Nanobody design against an Actinomycetes DUF3846 domain-containing protein

Target sequence: MKVIKLSTDGTVEQLTIDDEHKLTGLQQLVGGDVQSIALTEKVDLVMHEEAKFIRGHKANPVAGRLLRHFDIPLLPGDYIAGDTVLVGVDGPDWISVPDSTAGTIEFLGFQITQKDDA

Starting nanobody (VHH): QVQLQESGGGLVQAGGSLRLSCAASGGTRPFNGMGWFRQAPGKEREFVAASISFYGLTYYADSVRGRFTISRDNAKNTVYLEMNSLKPEDTAVYYCAAALEVSLDDPDLENADFWGQGTQVTVSS

This is the structural model for those sequences.
């Protein structure tokens, strides 16, 4: 399953996680238990459910920029914290992130690196 | 196929407590909204409580506010209802509801995507 990781240092990586262990893979990428919000009908932003309560946490500027691009509301004073992952959705299931998502990220001025296992 | 499984219902005396659980299976992503409705015999189904995970918000019907507490475990796709100070009027079938997306403008779950089969709660006087 292809996903795009957005790190708090501003890096953007396309990588693959195990389709048979989707939740565990996403938990490892964000560093704990997960929550998500829809960015579009086909794409979720996955994040740590308690990221702002972790000592030394940082805001995620790439994720923040994407929320502004898609006009996704947050409560006053709230923000996206920690490393996050973009993933495709099909009803109740996670699937590979759509190829158009990389295009949107590049349009916004971010460069995507490809991460291979080898 | 998402399925919701309620548990924890039963018979309890007035003033007692029960804890309901609802586990979702058959999907891989957490639901943004999970909550509870109830239906007493001869009455319409009514909202009890909802939990909206992303915003960290909870909502209660006025009739249960201060007595019931909703909570959830997103890693297990499970929602809980702690029911305290139970009254005979709380007697009903309690249904779990889950939604993939929930609007801040309408946080109740009347249009939830998935519903459980219900668990009976009976409060004797």
């Amino acid at each position: 399953m292809k996903v795009i990781k957005l790190s708090t240092d501003g890096t953007v990586e396309q990588l693959t996680i195990d389709d048979e262990h989707k939740l565990t893979g996403l938990q490892q990428l964000v560093g704990g238990d997960v929550q998500s919000i829809a960015l579009t009908e086909k794409v979720d932003l996955v994040m740590h459910e308690e990221a702002k309560f972790i000592r030394g946490h940082k805001a995620n500027p790439v994720a923040g920029r994407l929320l502004r691009h898609f006009d996704i509301p947050l409560l006053p004073g709230d923000y996206i914290a920690g490393d996050t992952v973009l993933v495709g959705v099909d009803g109740p299931d996670w699937i590979s992130v759509p190829d158009s998502t990389a295009g949107t990220i590049e349009f916004l001025g971010f460069q995507i690196t490809q991460k291979d296992d080898a | 196929q998402v399925q919701l499984q309620e548990s924890g219902g039963g018979l309890v005396q007035a003033g007692g407590s029960l804890r309901l659980s609802c586990a979702a299976s058959g999907g891989t992503r957490p639901f943004n909204g999970m909550g509870w409705f109830r239906q007493a015999p001869g009455k319409e189904r009514e909202f009890v409580a909802a939990s909206i995970s992303f915003y960290g918000l909870t909502y209660y019907a006025d009739s249960v506010r201060g007595r019931f507490t909703i909570s959830r475990d997103n890693a297990k796709n499970t929602v809980y209802l702690e029911m305290n100070s139970l009254k005979p009027e709380d007697t009903a079938v309690y249904y779990c509801a889950a939604a993939l997306e929930v609007s801040l403008d309408d946080p109740d779950l009347e249009n939830a995507d998935f519903w459980g089969q219900g668990t009976q709660v009976t409060v004797s006087s």

The site on this DUF3846 protein has two main patches. The binder's CDR1 lies against target Val89 to Trp94, with binder Arg29 forming a salt bridge to target Asp44. In CDR2, binder Phe54 sits among the hydrophobic target residues Ile37, Met47, Leu74 and Ile80, while binder Tyr55 and Leu57 rest on target Leu75.

All structures here are computed models, and the binding outcomes are predictions drawn from them, not measurements. Each candidate mutates the parent, meaning the best binder so far. Numbering is sequential along each chain, without an antibody scheme.

1. Thr28 to Ile with Leu100 to Ser: relative to the starting design, predicted binding improves. Ile28 gives up threonine's hydrogen bond to the target Trp94 backbone but packs against target Lys22 and Trp94. In CDR3, Ser100 loses leucine's contacts with target Gly91 and Pro92. The new nonpolar packing may explain the gain, though neither mutation is isolated. Both carry forward.

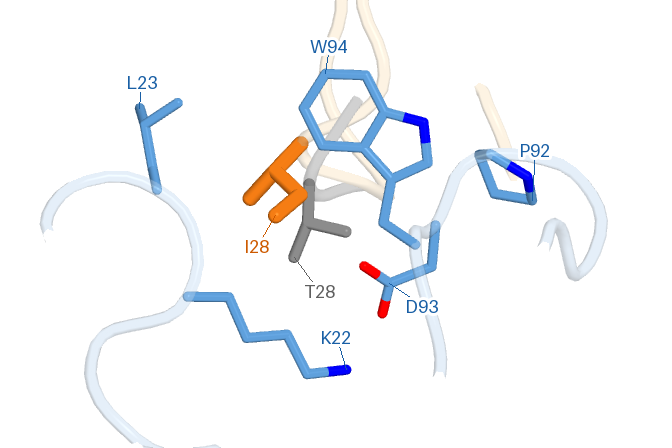
Thr28 to Ile near target Lys22, Pro92 and Trp94, with the old side chain gray, the new one orange and target residues blue. Here and below, any dashes link polar atoms that lie close in one sampled model; the discussion ignores those that don't recur across predictions.

2. Ile28 to Val with Leu57 to Phe is evaluated for binding, and the computed call is strongly unfavorable. In the parent, Ile28 touches target Lys22 and Trp94, and Leu57 touches target Leu75. The candidate has no reliable bound model, so contacts cannot show which mutation matters.

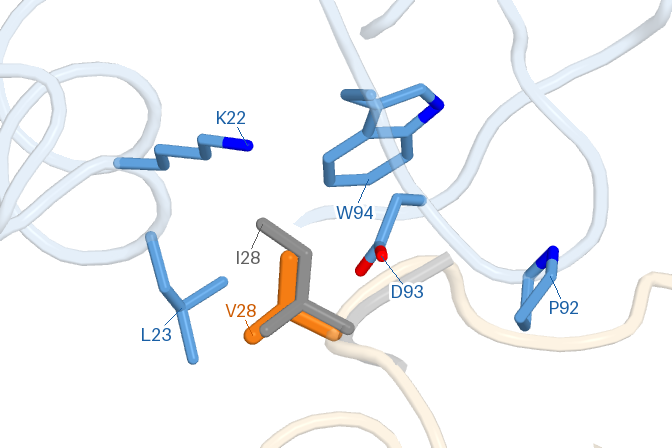
Ile28 to Val near target Lys22, Leu23 and Trp94.

3. If we introduce Gly27 to Ala and Phe54 to Trp, we expect much looser binding. Gly27 only grazes target Pro92, whereas Phe54 occupies the hydrophobic patch around target Ile37 and Met47. Tryptophan may be too large there, but the candidate cannot be placed with confidence, and alanine could also contribute.

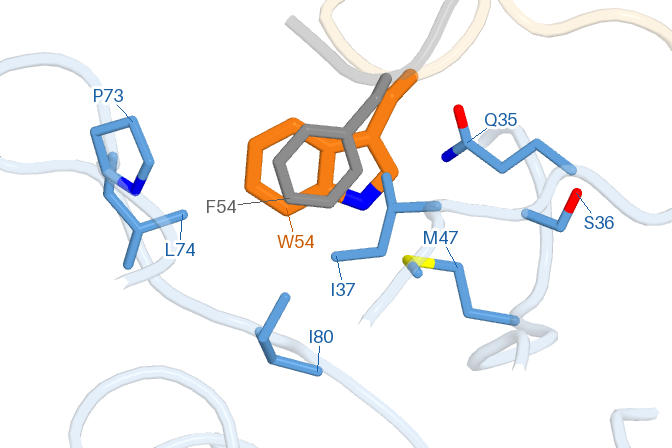
Phe54 to Trp among target Ile37, Met47, Leu74 and Ile80.

4. The binder with Glu101 to Trp is a weaker predicted hit than the parent. This CDR3 residue keeps its contact with target Ala38 and adds target Thr40 and Glu41. However, binder Phe54 trades target Met47 and Ile80 for Ile72 and Pro73, and binder Ser53 loses its hydrogen bond to target Gln35. Disturbing CDR2 appears to outweigh the added packing.

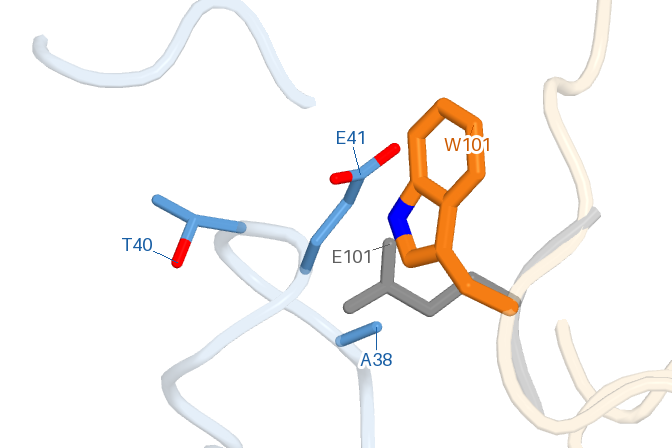
Glu101 to Trp near target Ala38, Thr40 and Glu41, with the old binder overlaid on the new pose.

5. As far as modelled binding goes, Gly26 to Phe is detrimental. The ring lies against target Pro92, which glycine hardly reaches, while binder Glu101 loses contact with target Ala38. CDR1 may benefit more from glycine's backbone freedom than from extra packing.

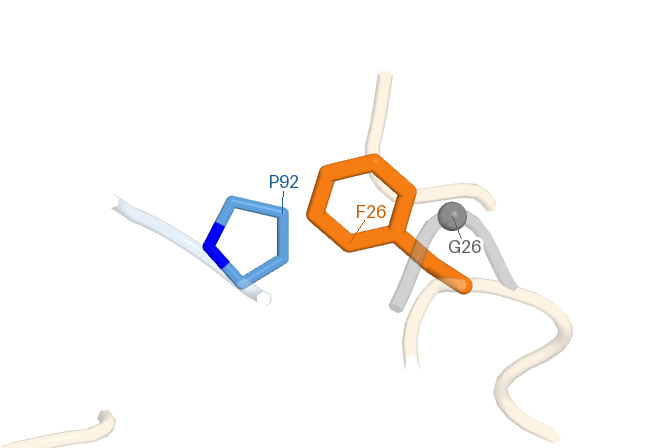
Gly26 to Phe beside target Pro92.

6. The binder with Leu57 to Pro is predicted to underperform the parent by a wide margin. Leucine rests on target Leu75, and with proline no dependable complex emerges. Proline shortens the side chain's reach, removes the backbone NH and may distort CDR2.

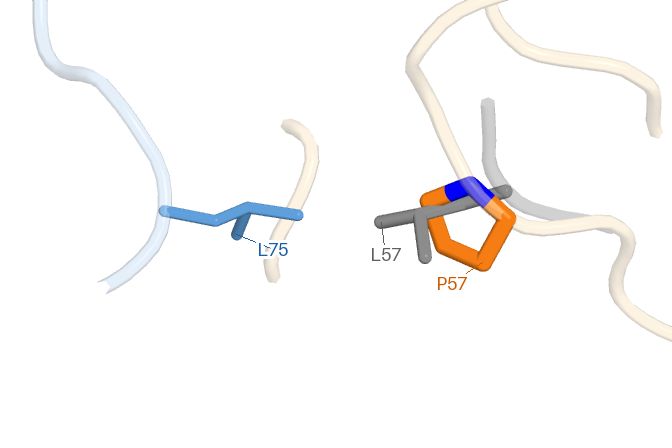
Leu57 to Pro beside target Leu75, with the candidate overlaid on the parent's pose.

7. Gly26 to Trp with Gly27 to Leu: relative to the parent, predicted binding deteriorates sharply. Both glycines only brush target Pro92. Leu27 now packs against it, but Trp26 finds no stable partner. Binder Ile28 loses its backbone hydrogen bond to target Pro92, and binder Ser53 its bond to target Gln35, suggesting that the bulkier loop sits out of alignment.

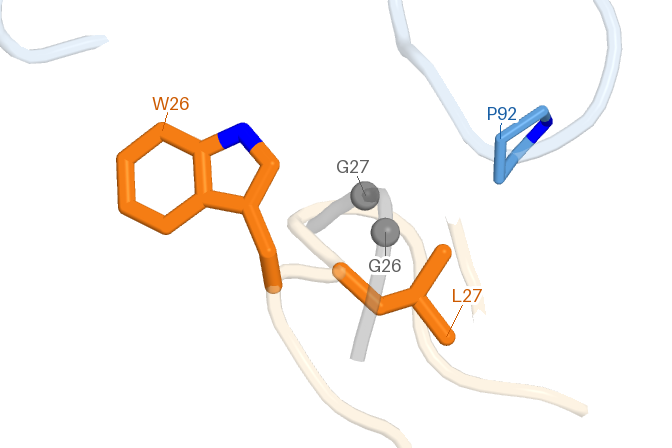
Gly26 to Trp and Gly27 to Leu beside target Pro92.

8. Gly27 to Leu with Ile28 to Leu is evaluated, and the computed call on binding is unfavorable. Leu27 gains packing against target Pro92, and Leu28 retains isoleucine's contacts with target Lys22, Pro92 and Trp94. The contacts do not explain the decline.

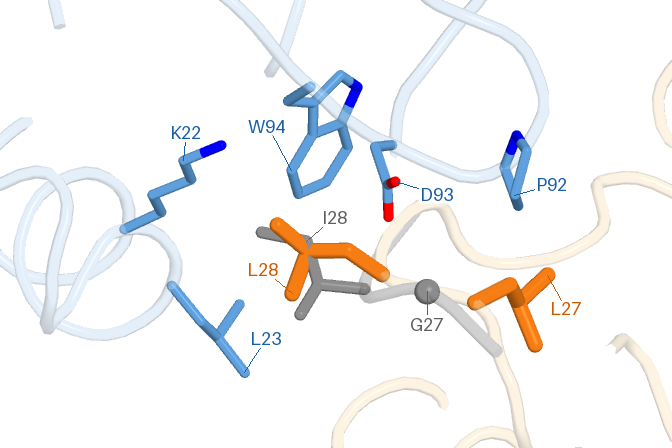
Gly27 to Leu and Ile28 to Leu near target Lys22, Pro92 and Trp94.

9. If we introduce Tyr55 to Arg, the prediction is far looser binding. In the starting complex, tyrosine covers target Leu75 and hydrogen bonds to the target Pro73 backbone. The candidate's placement is uncertain, but a flexible, charged side chain is probably a poor substitute for a ring on this nonpolar loop.

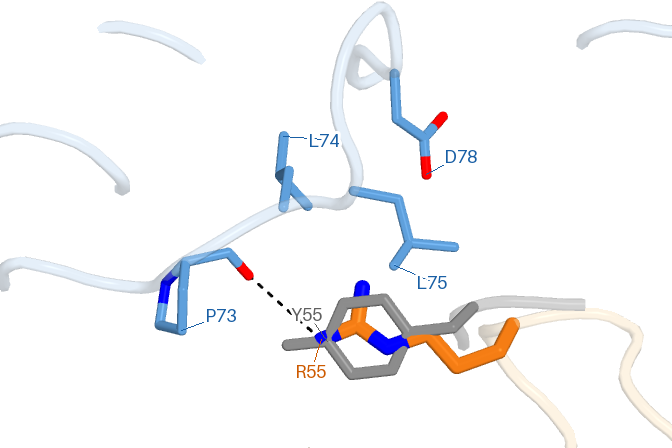
Tyr55 to Arg near target Pro73, Leu75 and Asp78.

10. The binder with Ile28 to Thr and Pro30 to Arg is modelled as a comparable hit to the parent. Arg30 keeps proline's contact with target Trp94, reaches target Leu23 and hydrogen bonds through its backbone to target Ser36. Thr28 exchanges packing on target Trp94 for hydrogen bonds with target Asp93 and the Trp94 backbone. Gains and losses may cancel, and the parent stays.

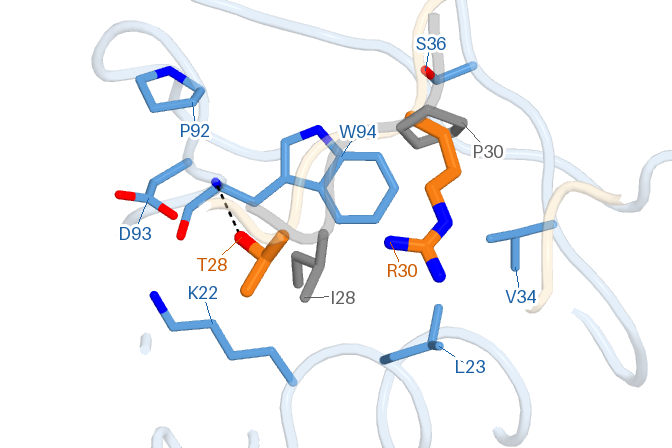
Ile28 to Thr and Pro30 to Arg near target Lys22, Leu23, Ser36 and Trp94.

11. For predicted binding, Gly26 to Glu with Tyr55 to Ile is highly detrimental. No trustworthy pose results. Removing the ring from target Leu75 or the glycine near target Pro92 could be responsible, since each position has already proved sensitive alone.

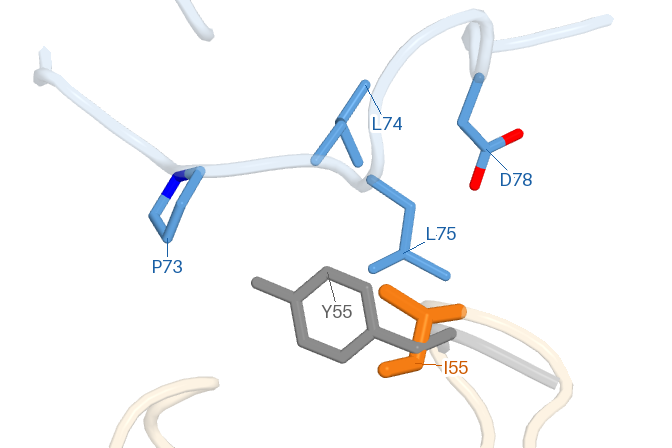
Tyr55 to Ile near target Pro73, Leu74 and Leu75.

12. The binder with Arg29 to Ser is expected to bind far less well than the parent. Arginine pairs with target Asp44, hydrogen bonds to the target Gly91 backbone and lies along target Val89, Pro92, Asp93 and Trp94. The candidate has no convincing bound arrangement, probably because short, neutral serine replaces neither the charge nor the packing.

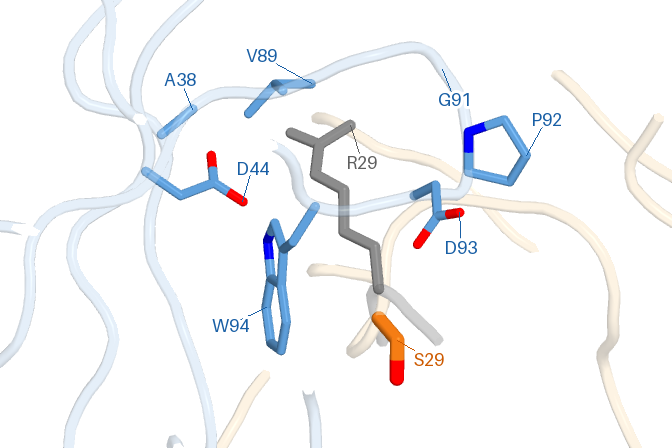
Arg29 to Ser near target Asp44, Val89 and Trp94, overlaid on the parent's pose.

13. Arg29 to Ser with Asn32 to Ser: against the parent, computed binding deteriorates greatly. Asn32 makes only glancing contact with target Ser36 and Ile37. The complex is again unresolved, and losing the arginine is probably enough to account for that.

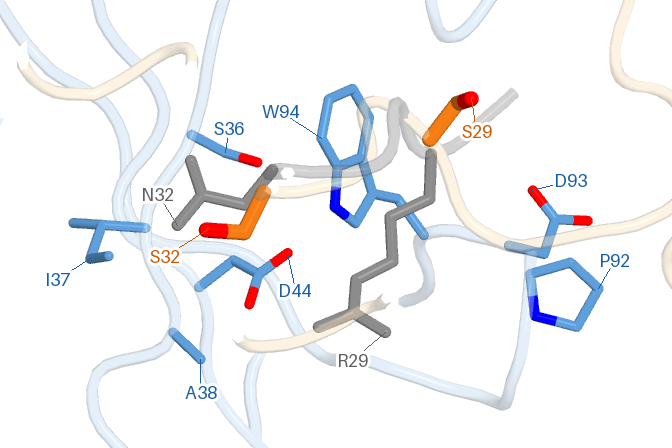
Arg29 to Ser and Asn32 to Ser near target Ser36, Asp44 and Trp94, overlaid on the parent's pose.

14. Pro30 to Leu with Phe54 to Tyr is evaluated, and the predicted effect on binding is strongly unfavorable. In the parent, Pro30 touches target Trp94 and Phe54 sits in the hydrophobic patch. Burying tyrosine's hydroxyl there could be costly, but with paired mutations and no reliable pose the cause stays open.

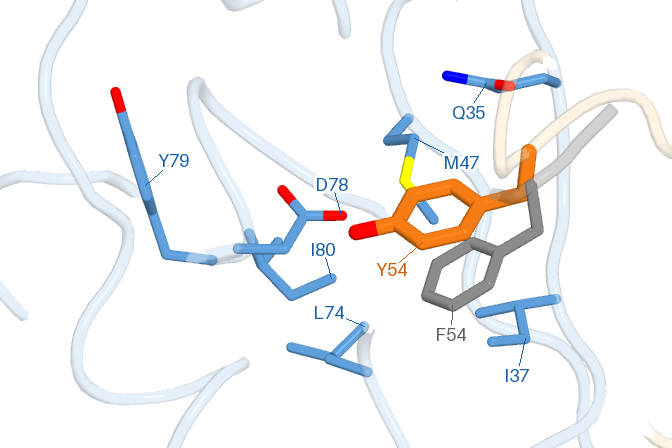
Phe54 to Tyr among target Ile37, Met47, Leu74 and Ile80.

15. If we introduce Pro30 to Arg alone, we expect much tighter binding. Arg30 retains the target Trp94 contact and adds target Leu23. Its backbone hydrogen bonds to target Ser36, plausibly through the NH that proline lacks. Binder Ile28 also reaches target Leu23, and the binder Phe54 backbone bonds to target Gln35, although binder Leu57 and Glu101 lose their packing. Candidate 10 differs only in having Thr28, so isoleucine matters in this setting. This candidate becomes the parent.

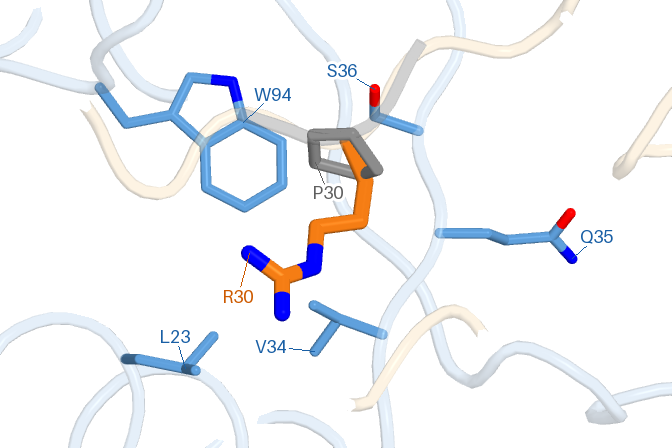
Pro30 to Arg near target Leu23, Ser36 and Trp94.

16. The binder with Ile28 to Ser and Arg30 to Asp is a far weaker predicted hit than the parent. Ser28 hydrogen bonds to the target Trp94 backbone but loses isoleucine's packing. Asp30 bonds to target Ser36 and still touches target Trp94, but no longer reaches target Leu23. Binder Ser53 also loses its bond to target Gln35. The new polar contacts apparently cannot replace the lost packing.

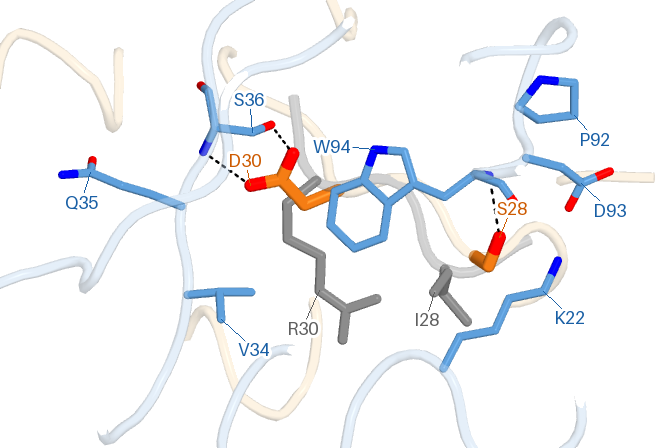
Ile28 to Ser and Arg30 to Asp near target Lys22, Ser36 and Trp94.

17. As far as modelled binding goes, Glu101 to Trp on the current parent is neutral. Glutamate only skims target Ala38, whereas tryptophan packs against target Ala38, Leu39, Thr40 and Ile72. Unlike in candidate 4, binder Phe54 keeps its contacts, which may explain the absence of a penalty. The mutation is not kept.

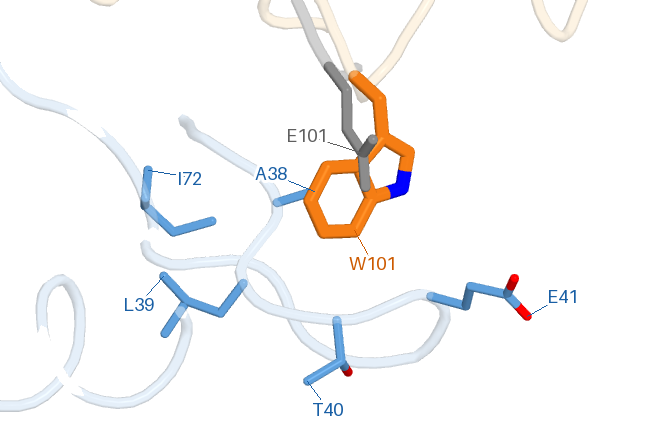
Glu101 to Trp near target Ala38, Leu39, Thr40 and Ile72.

18. The binder with Ile28 to Leu is predicted to underperform the parent. Leucine keeps the target Lys22 contact and the backbone bond to target Pro92, but loses target Leu23, Asp93 and Trp94. Binder Arg29 also leaves target Asp93. The side chains are isomers, so isoleucine's branching close to the backbone probably suits this position better.

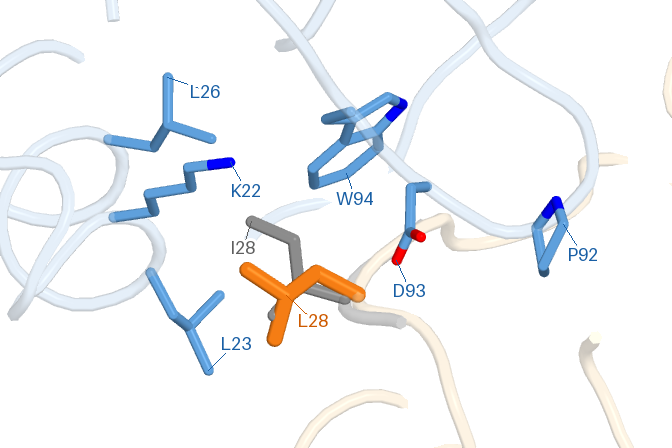
Ile28 to Leu near target Lys22, Leu23 and Trp94.

The best design is candidate 15, carrying Thr28 to Ile, Pro30 to Arg and Leu100 to Ser. It is predicted to bind far better than the starting nanobody, with moderate confidence in its modelled interface.

Final sequence: QVQLQESGGGLVQAGGSLRLSCAASGGIRRFNGMGWFRQAPGKEREFVAASISFYGLTYYADSVRGRFTISRDNAKNTVYLEMNSLKPEDTAVYYCAAASEVSLDDPDLENADFWGQGTQVTVSS

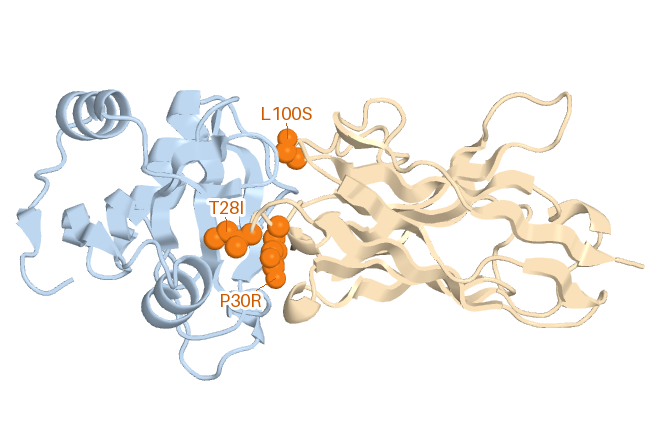
The whole final complex, with the target pale blue, the binder pale orange and side chains that differ from the start as orange spheres.

Against this target, the predictions favor a CDR1 built on binder Ile28, Arg29 and Arg30. Position 28 prefers isoleucine's nonpolar shape against target Lys22, Leu23 and Trp94, with its backbone bonded to target Pro92. Position 29 calls for a long, positive side chain that reaches target Asp44. At position 30, arginine supplies packing on target Leu23 and Trp94 and a backbone bond to target Ser36, with no salt bridge seen. In CDR2, the predictions favor binder Phe54 in the hydrophobic patch, aromatic Tyr55 on target Leu75 and small, polar Ser53 bonded to target Gln35, although Phe54 is changed only in paired mutations and Ser53 never.

The predictions argue against bulk at binder Gly26 and probably Gly27, short polar residues at 28 and 30 together, and proline at 57. Tryptophan at binder position 101 adds contacts without predicted benefit, so preserving the CDR1 and CDR2 contacts appears to matter more than enlarging the interface.